The starting design is a nanobody against a putative RNA recognition motif 2, nucleotide-binding alpha-beta plait domain-containing protein from Rosa, possibly just one domain of it. Every structure and binding outcome here comes from computation, and none has been measured.

Target sequence: MRRLRKRNGRKRNIGALSRGATGEGGVIPFPSGPDQQQNGSSATTTIMIKNIPNQFRSDLLDILTEHCLVENLDAVVRSDPNKSEFDFVYLPMDFNKNRGSNLGYAFVNFTGAIGAQRFYQRYHNFEWDVEQNKKTCAITCAKIQGKKALIGNFRRKVFRCECDEYLPVVVAPPCDGVSPPKLTPLGKLRGAPKYPTSRLRI

Starting nanobody: QVQLQESGGGLVQPGGSLRLSCIASGRTSDILLMGWFRQVPGKERTFVSGIIRGDDTIYYVNSVKGRFTISRDRAKNTVYLQMNSLKPEDTAVYYCAAFVPGERRLYWGQGTQVTVSS

Computed backbone of the complex, before any changes:
Amino acid sequence: MRRLRKRNGRKRNIGALSRGATGEGGVIPFPSGPDQQQNGSSATTTIMIKNIPNQFRSDLLDILTEHCLVENLDAVVRSDPNKSEFDFVYLPMDFNKNRGSNLGYAFVNFTGAIGAQRFYQRYHNFEWDVEQNKKTCAITCAKIQGKKALIGNFRRKVFRCECDEYLPVVVAPPCDGVSPPKLTPLGKLRGAPKYPTSRLRI
Amino acid sequence: QVQLQESGGGLVQPGGSLRLSCIASGRTSDILLMGWFRQVPGKERTFVSGIIRGDDTIYYVNSVKGRFTISRDRAKNTVYLQMNSLKPEDTAVYYCAAFVPGERRLYWGQGTQVTVSS
């Protein structure tokens, strides 16, 4: 599915990996890694998205929102009660650059493993249609799994950035694509405004 | 509580065009999205395109992007799907759909056949 945004006639050409025209490839292998589940449950809910075009900022949230809406519509068709919802996003930024480019990877937590699996099926090996550099999306299991562990990991971290829009965010309520995501930043800013040394006086 | 009536299907050659329309009636105020799904025999219906009633945000499946255009007439509760550059793989029954999130339910039209063959 390709995503089109209607905003003053400007659209970003953000592509998505189709599930195939006949659609039903085999079960997506879960990525192997140190956080792999041991008891056979499909508990992987946190993914790492790699090879993200460096100019993406809000585009990732738009991709996630659209993905969840479309998957949830298709799930209604199948009478599948499992919803695709995300509740955490972190797109690390390069704070040493004037342009604020991302570092090419992101972490996303879904509220259930089926939501993570559906995103993997859609976007793993997806070719981003971005001018000048084609990148192919790669998705793996993140080392830190679950919203609680992610909050614990990030809420005390200090980030060297100019504003909180670059921080990891919690999405509450979880976004299923029906409404725009509501974001709460995690972590602390190091780049808080430096006031003049200012207090010359009263 | 929502009724949908679509029209505009038919037989066309590859590269041809068709325009589908769908009129909604009944309790339309709870509809979040109107749009189109399609179904080939032996498979489930799958999303093609939709438009969000509140802010007119538009979604397309990748295989139709650049070829299909969804639009609506707010006064008539009508959505349109302009299908250009049609390919044999676009052959399907096309269903108008309305999604009511409070019910977690899709309402459907009766379907209209689109056939693309030389």

Residues are numbered sequentially along each chain, without an antibody numbering scheme. The nanobody lies against a helical stretch of the target and reaches a nearby loop. From CDR3, Phe99 rests on target Leu73, Leu106 on Leu73 and Val76, and Pro101 on the loop residue Val178, while Arg104 touches Val76 and hydrogen bonds to the backbone of target Asp80. In CDR1, Leu32 meets Val178 and Leu33 meets Leu73, and Tyr59 of CDR2 covers target Glu66 and Leu69.

The framework also takes part. Its Phe37 and Trp108 lie against target Val77, and its Glu44 against Arg78. Framework Phe47 contacts target Val70 and Leu73 and makes a backbone hydrogen bond to Asp74.

## Round 1: Arg104 to Trp

The first replacement is in the binder's CDR3, where Arg104 leans on target Val76 and hydrogen bonds to the Asp80 backbone. With Trp there, the design is expected to be a stronger binder, and it becomes the best design so far.

The pose shifts and the hydrogen bond goes, but Trp104 contacts target Asn72, Val76, Lys83, Asp176 and Val178. Its broad ring probably gains by covering the surface between the helix and the neighbouring loops.

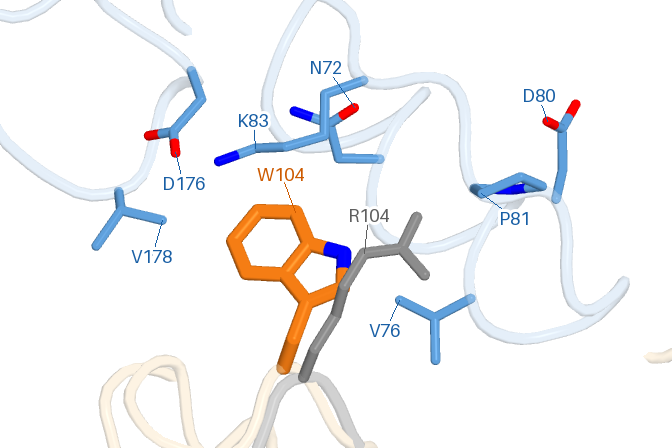
Arg104 to Trp near target Asn72, Val76, Asp80, Lys83, Asp176 and Val178, with the old side chain gray, the new one orange and the target's residues blue. In every panel, a dashed line is a polar contact in that particular model; a bond that most other predictions lack is treated as absent in the text.

## Round 2: Leu106 to Met

Leu106, also in CDR3, sits against target Leu73 and Val76. Met makes for a weaker expected binder, so Leu stays.

Met106 keeps Leu73 but loses Val76. Both side chains are hydrophobic, which suggests that shape matters: branched Leu may span the two target residues better than slender, flexible Met.

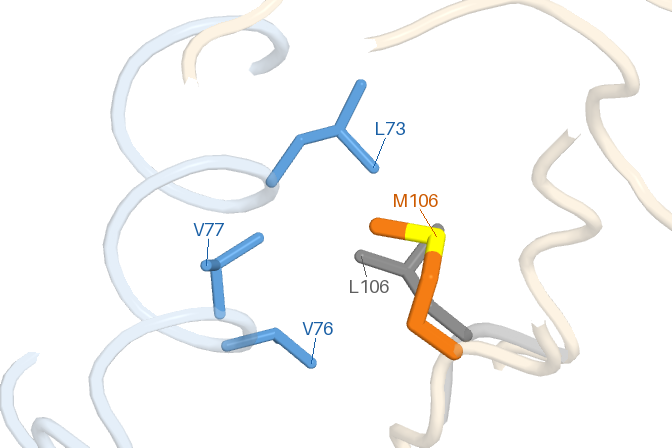
Leu106 to Met, shown with target Leu73, Val76 and Val77.

## Round 3: Pro101 to Asn

The binder's Pro101 rests on target Val178 from within CDR3. The Asn variant is expected to be a much weaker binder and is dropped.

Asn101 finds no lasting contact, and Trp104 loses Val178 too, although binder Leu33 picks up target Leu69. Proline offers a nonpolar ring and restrains the backbone, so its removal may both uncover Val178 and loosen the loop that positions Trp104.

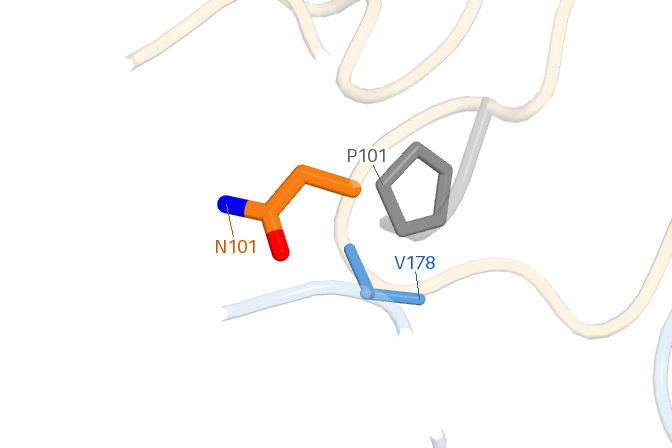
Pro101 to Asn, shown with target Val178.

## Round 4: Arg105 to Lys

Arg105 of CDR3 only grazes target Val76. Exchanging it for Lys leaves expected binding about the same, and Arg is retained.

Lys105 brushes Val76 just as lightly. One long, positive side chain has replaced another at the edge of the interface, where there is presumably little to gain or lose.

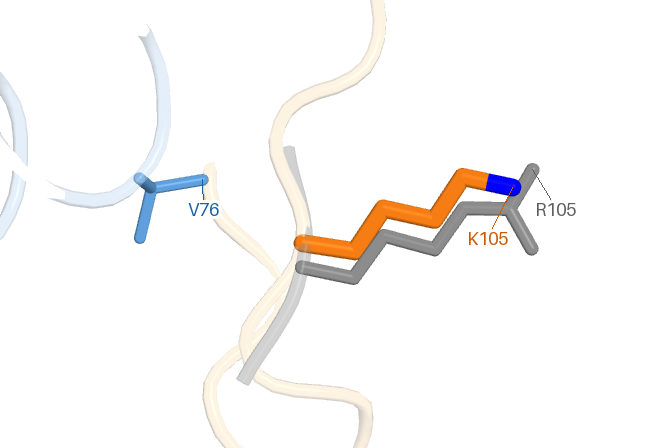
Arg105 to Lys, shown with target Val76.

## Round 5: Gly102 to Ser

Gly102 lies in CDR3 and has no consistent contact with the target. Ser here gives a design expected to be a stronger binder. The best design so far now carries both Ser102 and Trp104.

Ser102 makes no steady contact either, so the contacts do not explain the gain. Ser allows fewer backbone conformations than Gly and might help settle the loop, but that is conjecture.

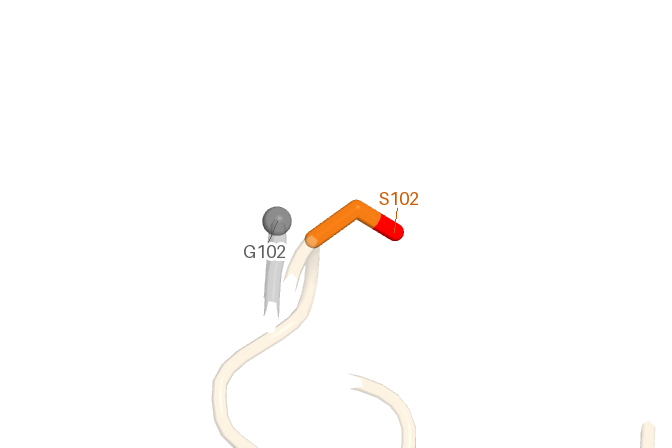
Gly102 to Ser, with no target residue close enough to be drawn.

## Round 6: Arg105 to Glu

In the best design so far, the binder's Arg105 has no regular partner on the target. Reversing its charge with Glu yields neither a stronger nor a weaker expected binder, and the replacement is not kept.

Glu105 just skims target Val76. Since Arg, Lys and Glu all fare alike, charge seems to matter little at this position.

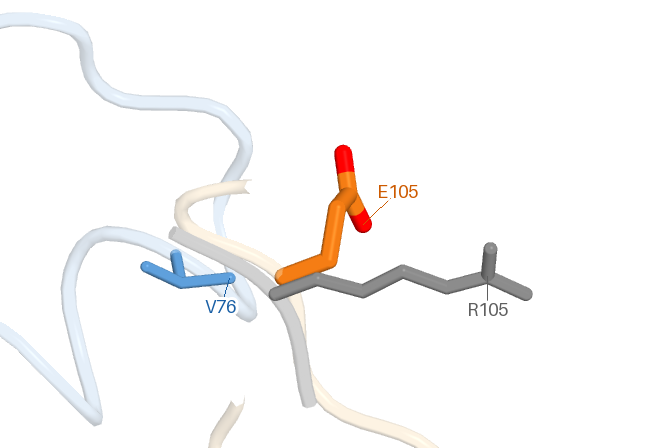
Arg105 to Glu, shown with target Val76.

## Round 7: Phe99 to Leu

Phe99 of CDR3 presses against target Leu73. With Leu in its place, a far weaker binder is expected, and Phe remains.

The variant cannot be placed on the target with confidence, so there are no new contacts to interpret. Leu is hydrophobic but smaller and not flat, and the aromatic ring may be needed to fill the space beside Leu73 or to support CDR3.

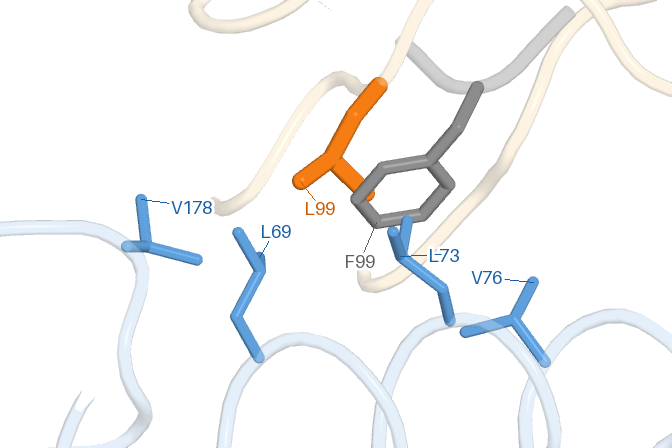
Phe99 to Leu, shown with target Leu69, Leu73, Val76 and Val178.

## Round 8: Leu106 to Ser

This replacement puts a small polar residue where the binder's Leu106 meets target Leu73 and Val76. The result is expected to be a much weaker binder and is set aside.

No reliable pose emerges. Ser is probably too short and too polar to cover this greasy part of the helix.

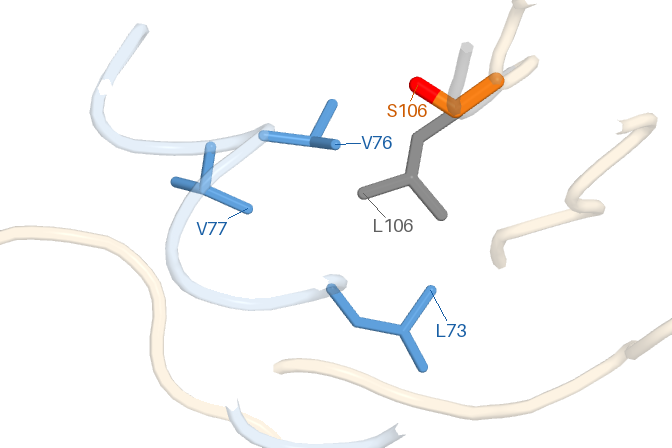
Leu106 to Ser near target Leu73, Val76 and Val77, with the variant laid onto the earlier design's pose.

## Round 9: Leu106 to Asp

Asp is close to Leu in size and branching, but brings a negative charge to the binder's contact with target Leu73 and Val76. This design is expected to be a far weaker binder, so Leu106 stays.

Again the modelled placement is uncertain. Burying a carboxylate against nonpolar side chains would cost it its surrounding water. Taken with Met and Ser, the result suggests that the position needs both the shape and the hydrophobicity of Leu.

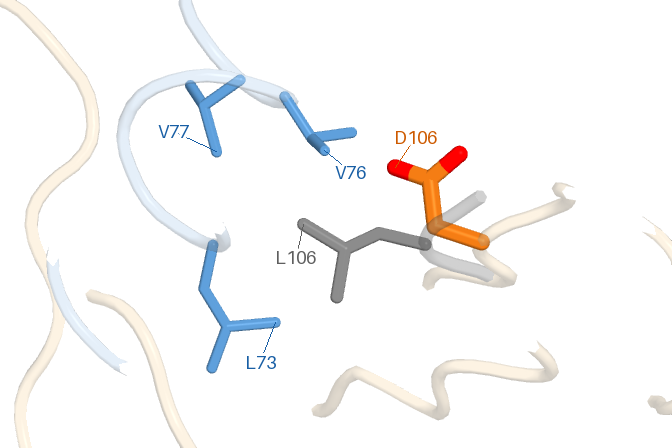
Leu106 to Asp near target Leu73, Val76 and Val77, with the variant laid onto the earlier design's pose.

## Round 10: Tyr59 to His

In CDR2, Tyr59 lies across target Glu66 and Leu69. The His variant is expected to be about as strong a binder, and Tyr is kept.

His59 holds both contacts and adds a hydrogen bond to Glu66. The smaller ring seems an adequate substitute, with the new bond perhaps only making up for reduced surface.

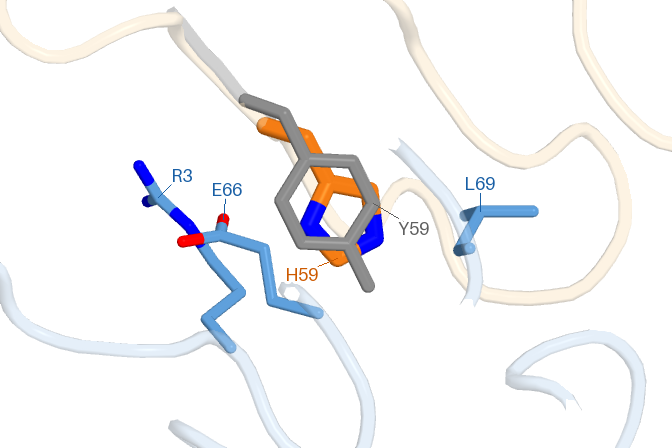
Tyr59 to His, shown with target Arg3, Glu66 and Leu69.

## Round 11: Trp104 to Glu

The binder's Trp104 reaches target Asn72, Val76, Lys83, Asp176 and Val178. Glu produces a weaker expected binder and is not adopted.

Glu104 only brushes Val76 and Lys83, and binder Leu106 loses its contact with target Leu73. Any attraction to Lys83 apparently fails to repay the loss of the ring, and the nearby Asp176 may also disfavor an acid.

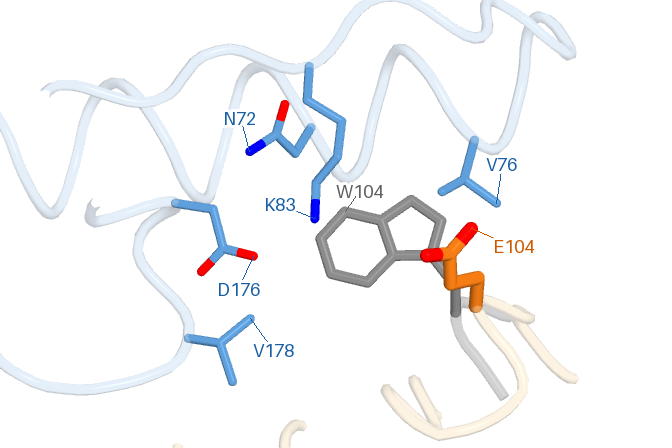
Trp104 to Glu, shown with target Asn72, Val76, Lys83, Asp176 and Val178.

## Round 12: Trp104 to Arg

Here the starting residue returns, now with Ser102 present, in place of the ring that spans the target's helix and loops. The design is expected to be a weaker binder, so Trp104 stays.

Arg104 recovers its contact with target Val76 and its hydrogen bond to the Asp80 backbone, while binder Leu106 comes off Leu73. In agreement with round 1, broad coverage appears to be worth more than that bond.

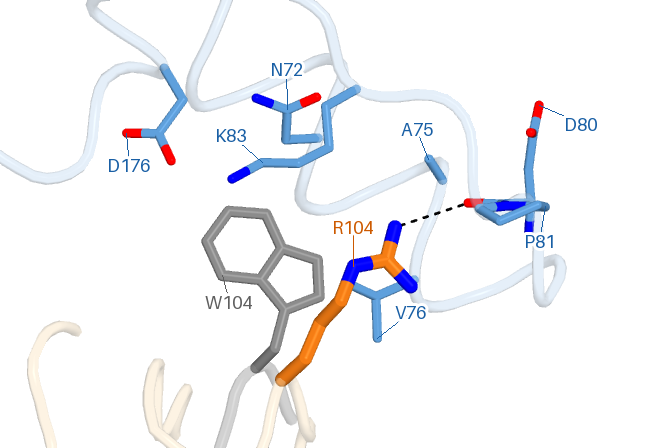
Trp104 to Arg, shown with target Asn72, Val76, Asp80, Lys83 and Asp176.

## Round 13: Trp104 to Leu

Leu keeps binder position 104 hydrophobic but shrinks the side chain that links target Val76 with Asn72, Lys83, Asp176 and Val178. A much weaker binder is expected, and the variant is discarded.

The pose moves, Leu104 touches only Val76, and binder Leu106 again loses Leu73. Hydrophobicity alone seems insufficient, and the breadth of Trp is the likelier advantage. The contacts do not clearly explain why Leu fares worse than Glu or Arg.

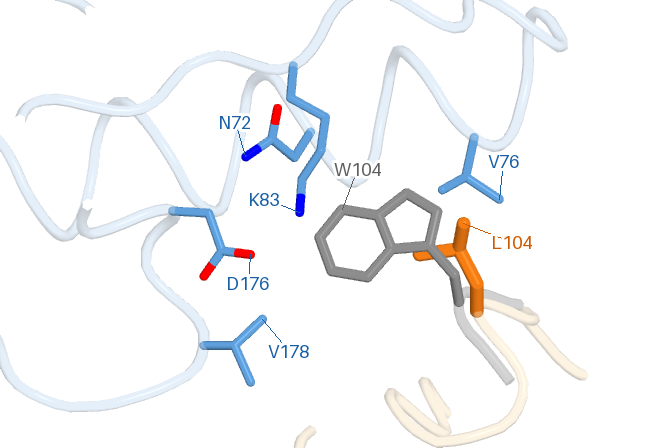
Trp104 to Leu, shown with target Asn72, Val76, Lys83, Asp176 and Val178.

## Round 14: Leu32 to Ser

Leu32 of CDR1 rests against target Val178. Expected binding is essentially unchanged with Ser, and the best design so far keeps Leu.

Ser32 still touches Val178, but the nanobody repositions. Its Leu33 trades target Leu73 for Leu69, its Ile52 gains Val178, and its Phe99 gains Val76. Binder Phe47 loses Val70 and the backbone hydrogen bond to Asp74. These gains and losses may roughly cancel.

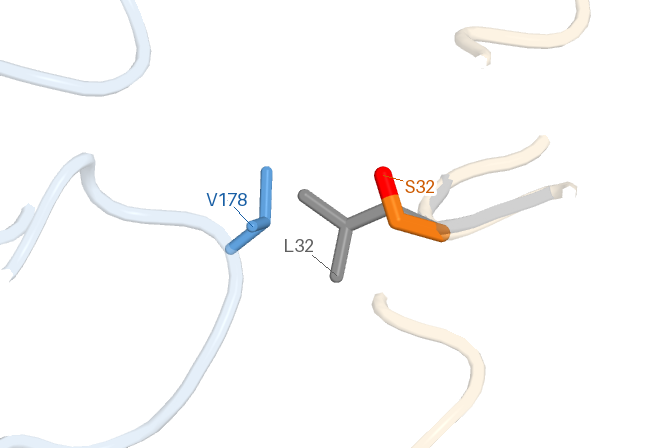
Leu32 to Ser near target Val178, with the old binder laid onto the new pose.

## Round 15: Tyr59 to Lys

Lys introduces a positive charge where the binder's Tyr59 covers target Glu66 and Leu69. It is expected to make a far weaker binder, and Tyr remains.

Lys59 still contacts both residues, so lost contacts do not account for the drop. Given that His is tolerated, a flat ring may suit this surface better than a flexible charged chain, even beside an acidic residue.

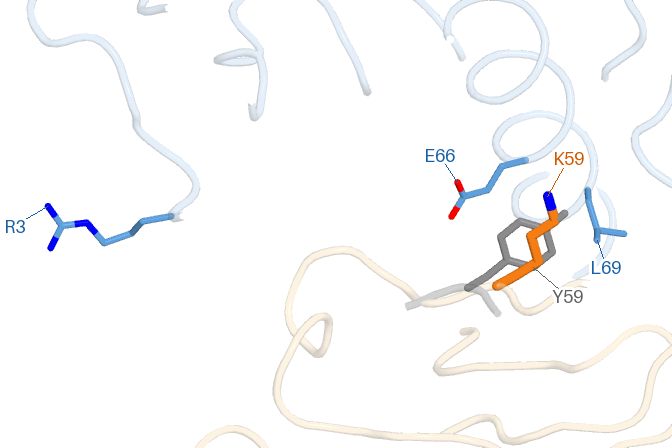
Tyr59 to Lys, shown with target Arg3, Glu66 and Leu69.

## Round 16: Leu106 to Met

The replacement from round 2 is tried with Ser102 in place, again at the binder's contact with target Leu73 and Val76. This time the variant is expected to be a much weaker binder, and Leu106 is retained.

As before, Met106 keeps Leu73 and gives up Val76, which points to a poorer fit. The contacts do not show why the penalty is larger here.

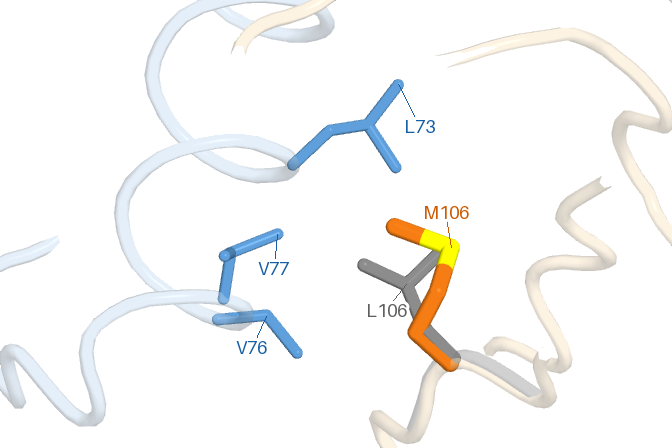
Leu106 to Met, shown with target Leu73, Val76 and Val77.

## The resulting design and what the target wants

The best design overall comes from round 5 and carries Arg104 to Trp and Gly102 to Ser. It is expected to be a far stronger binder than the start, and its predicted interface is of moderate confidence.

Final nanobody: QVQLQESGGGLVQPGGSLRLSCIASGRTSDILLMGWFRQVPGKERTFVSGIIRGDDTIYYVNSVKGRFTISRDRAKNTVYLQMNSLKPEDTAVYYCAAFVPSEWRLYWGQGTQVTVSS

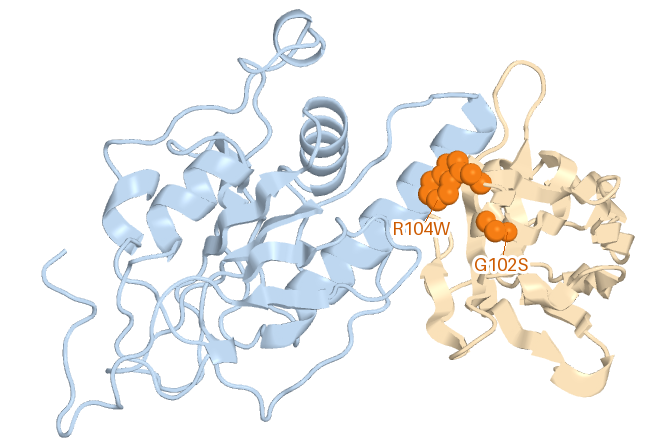
The whole final complex, with the target pale blue, the binder pale orange and the side chains that differ from the start as orange spheres.

The predictions favor close, well-shaped nonpolar cover for the target's helical Leu73 and Val76 and its loop residue Val178. CDR3 supplies much of it, with aromatic Phe99 on Leu73, branched Leu106 across Leu73 and Val76, Pro101 on Val178, and a broad Trp104 bridging helix and loops. Ser is preferred to Gly at binder position 102, though it makes no steady contact. A ring, either Tyr or His, suits binder position 59 over target Glu66 and Leu69. The binder's Leu33, Phe37, Phe47 and Trp108 complete the cover of target Val70, Leu73 and Val77, but their importance is untested.

Binder position 105 accepts either charge, and position 32 accepts Ser with a change of pose. The replacements to avoid, according to the predictions, are Leu at 99, Asn at 101, Arg, Glu or Leu at 104, Met, Ser or Asp at 106, and Lys at 59. Where the interface is sensitive, matching a nearby charge or merely staying hydrophobic appears to count for less than fitting the surface.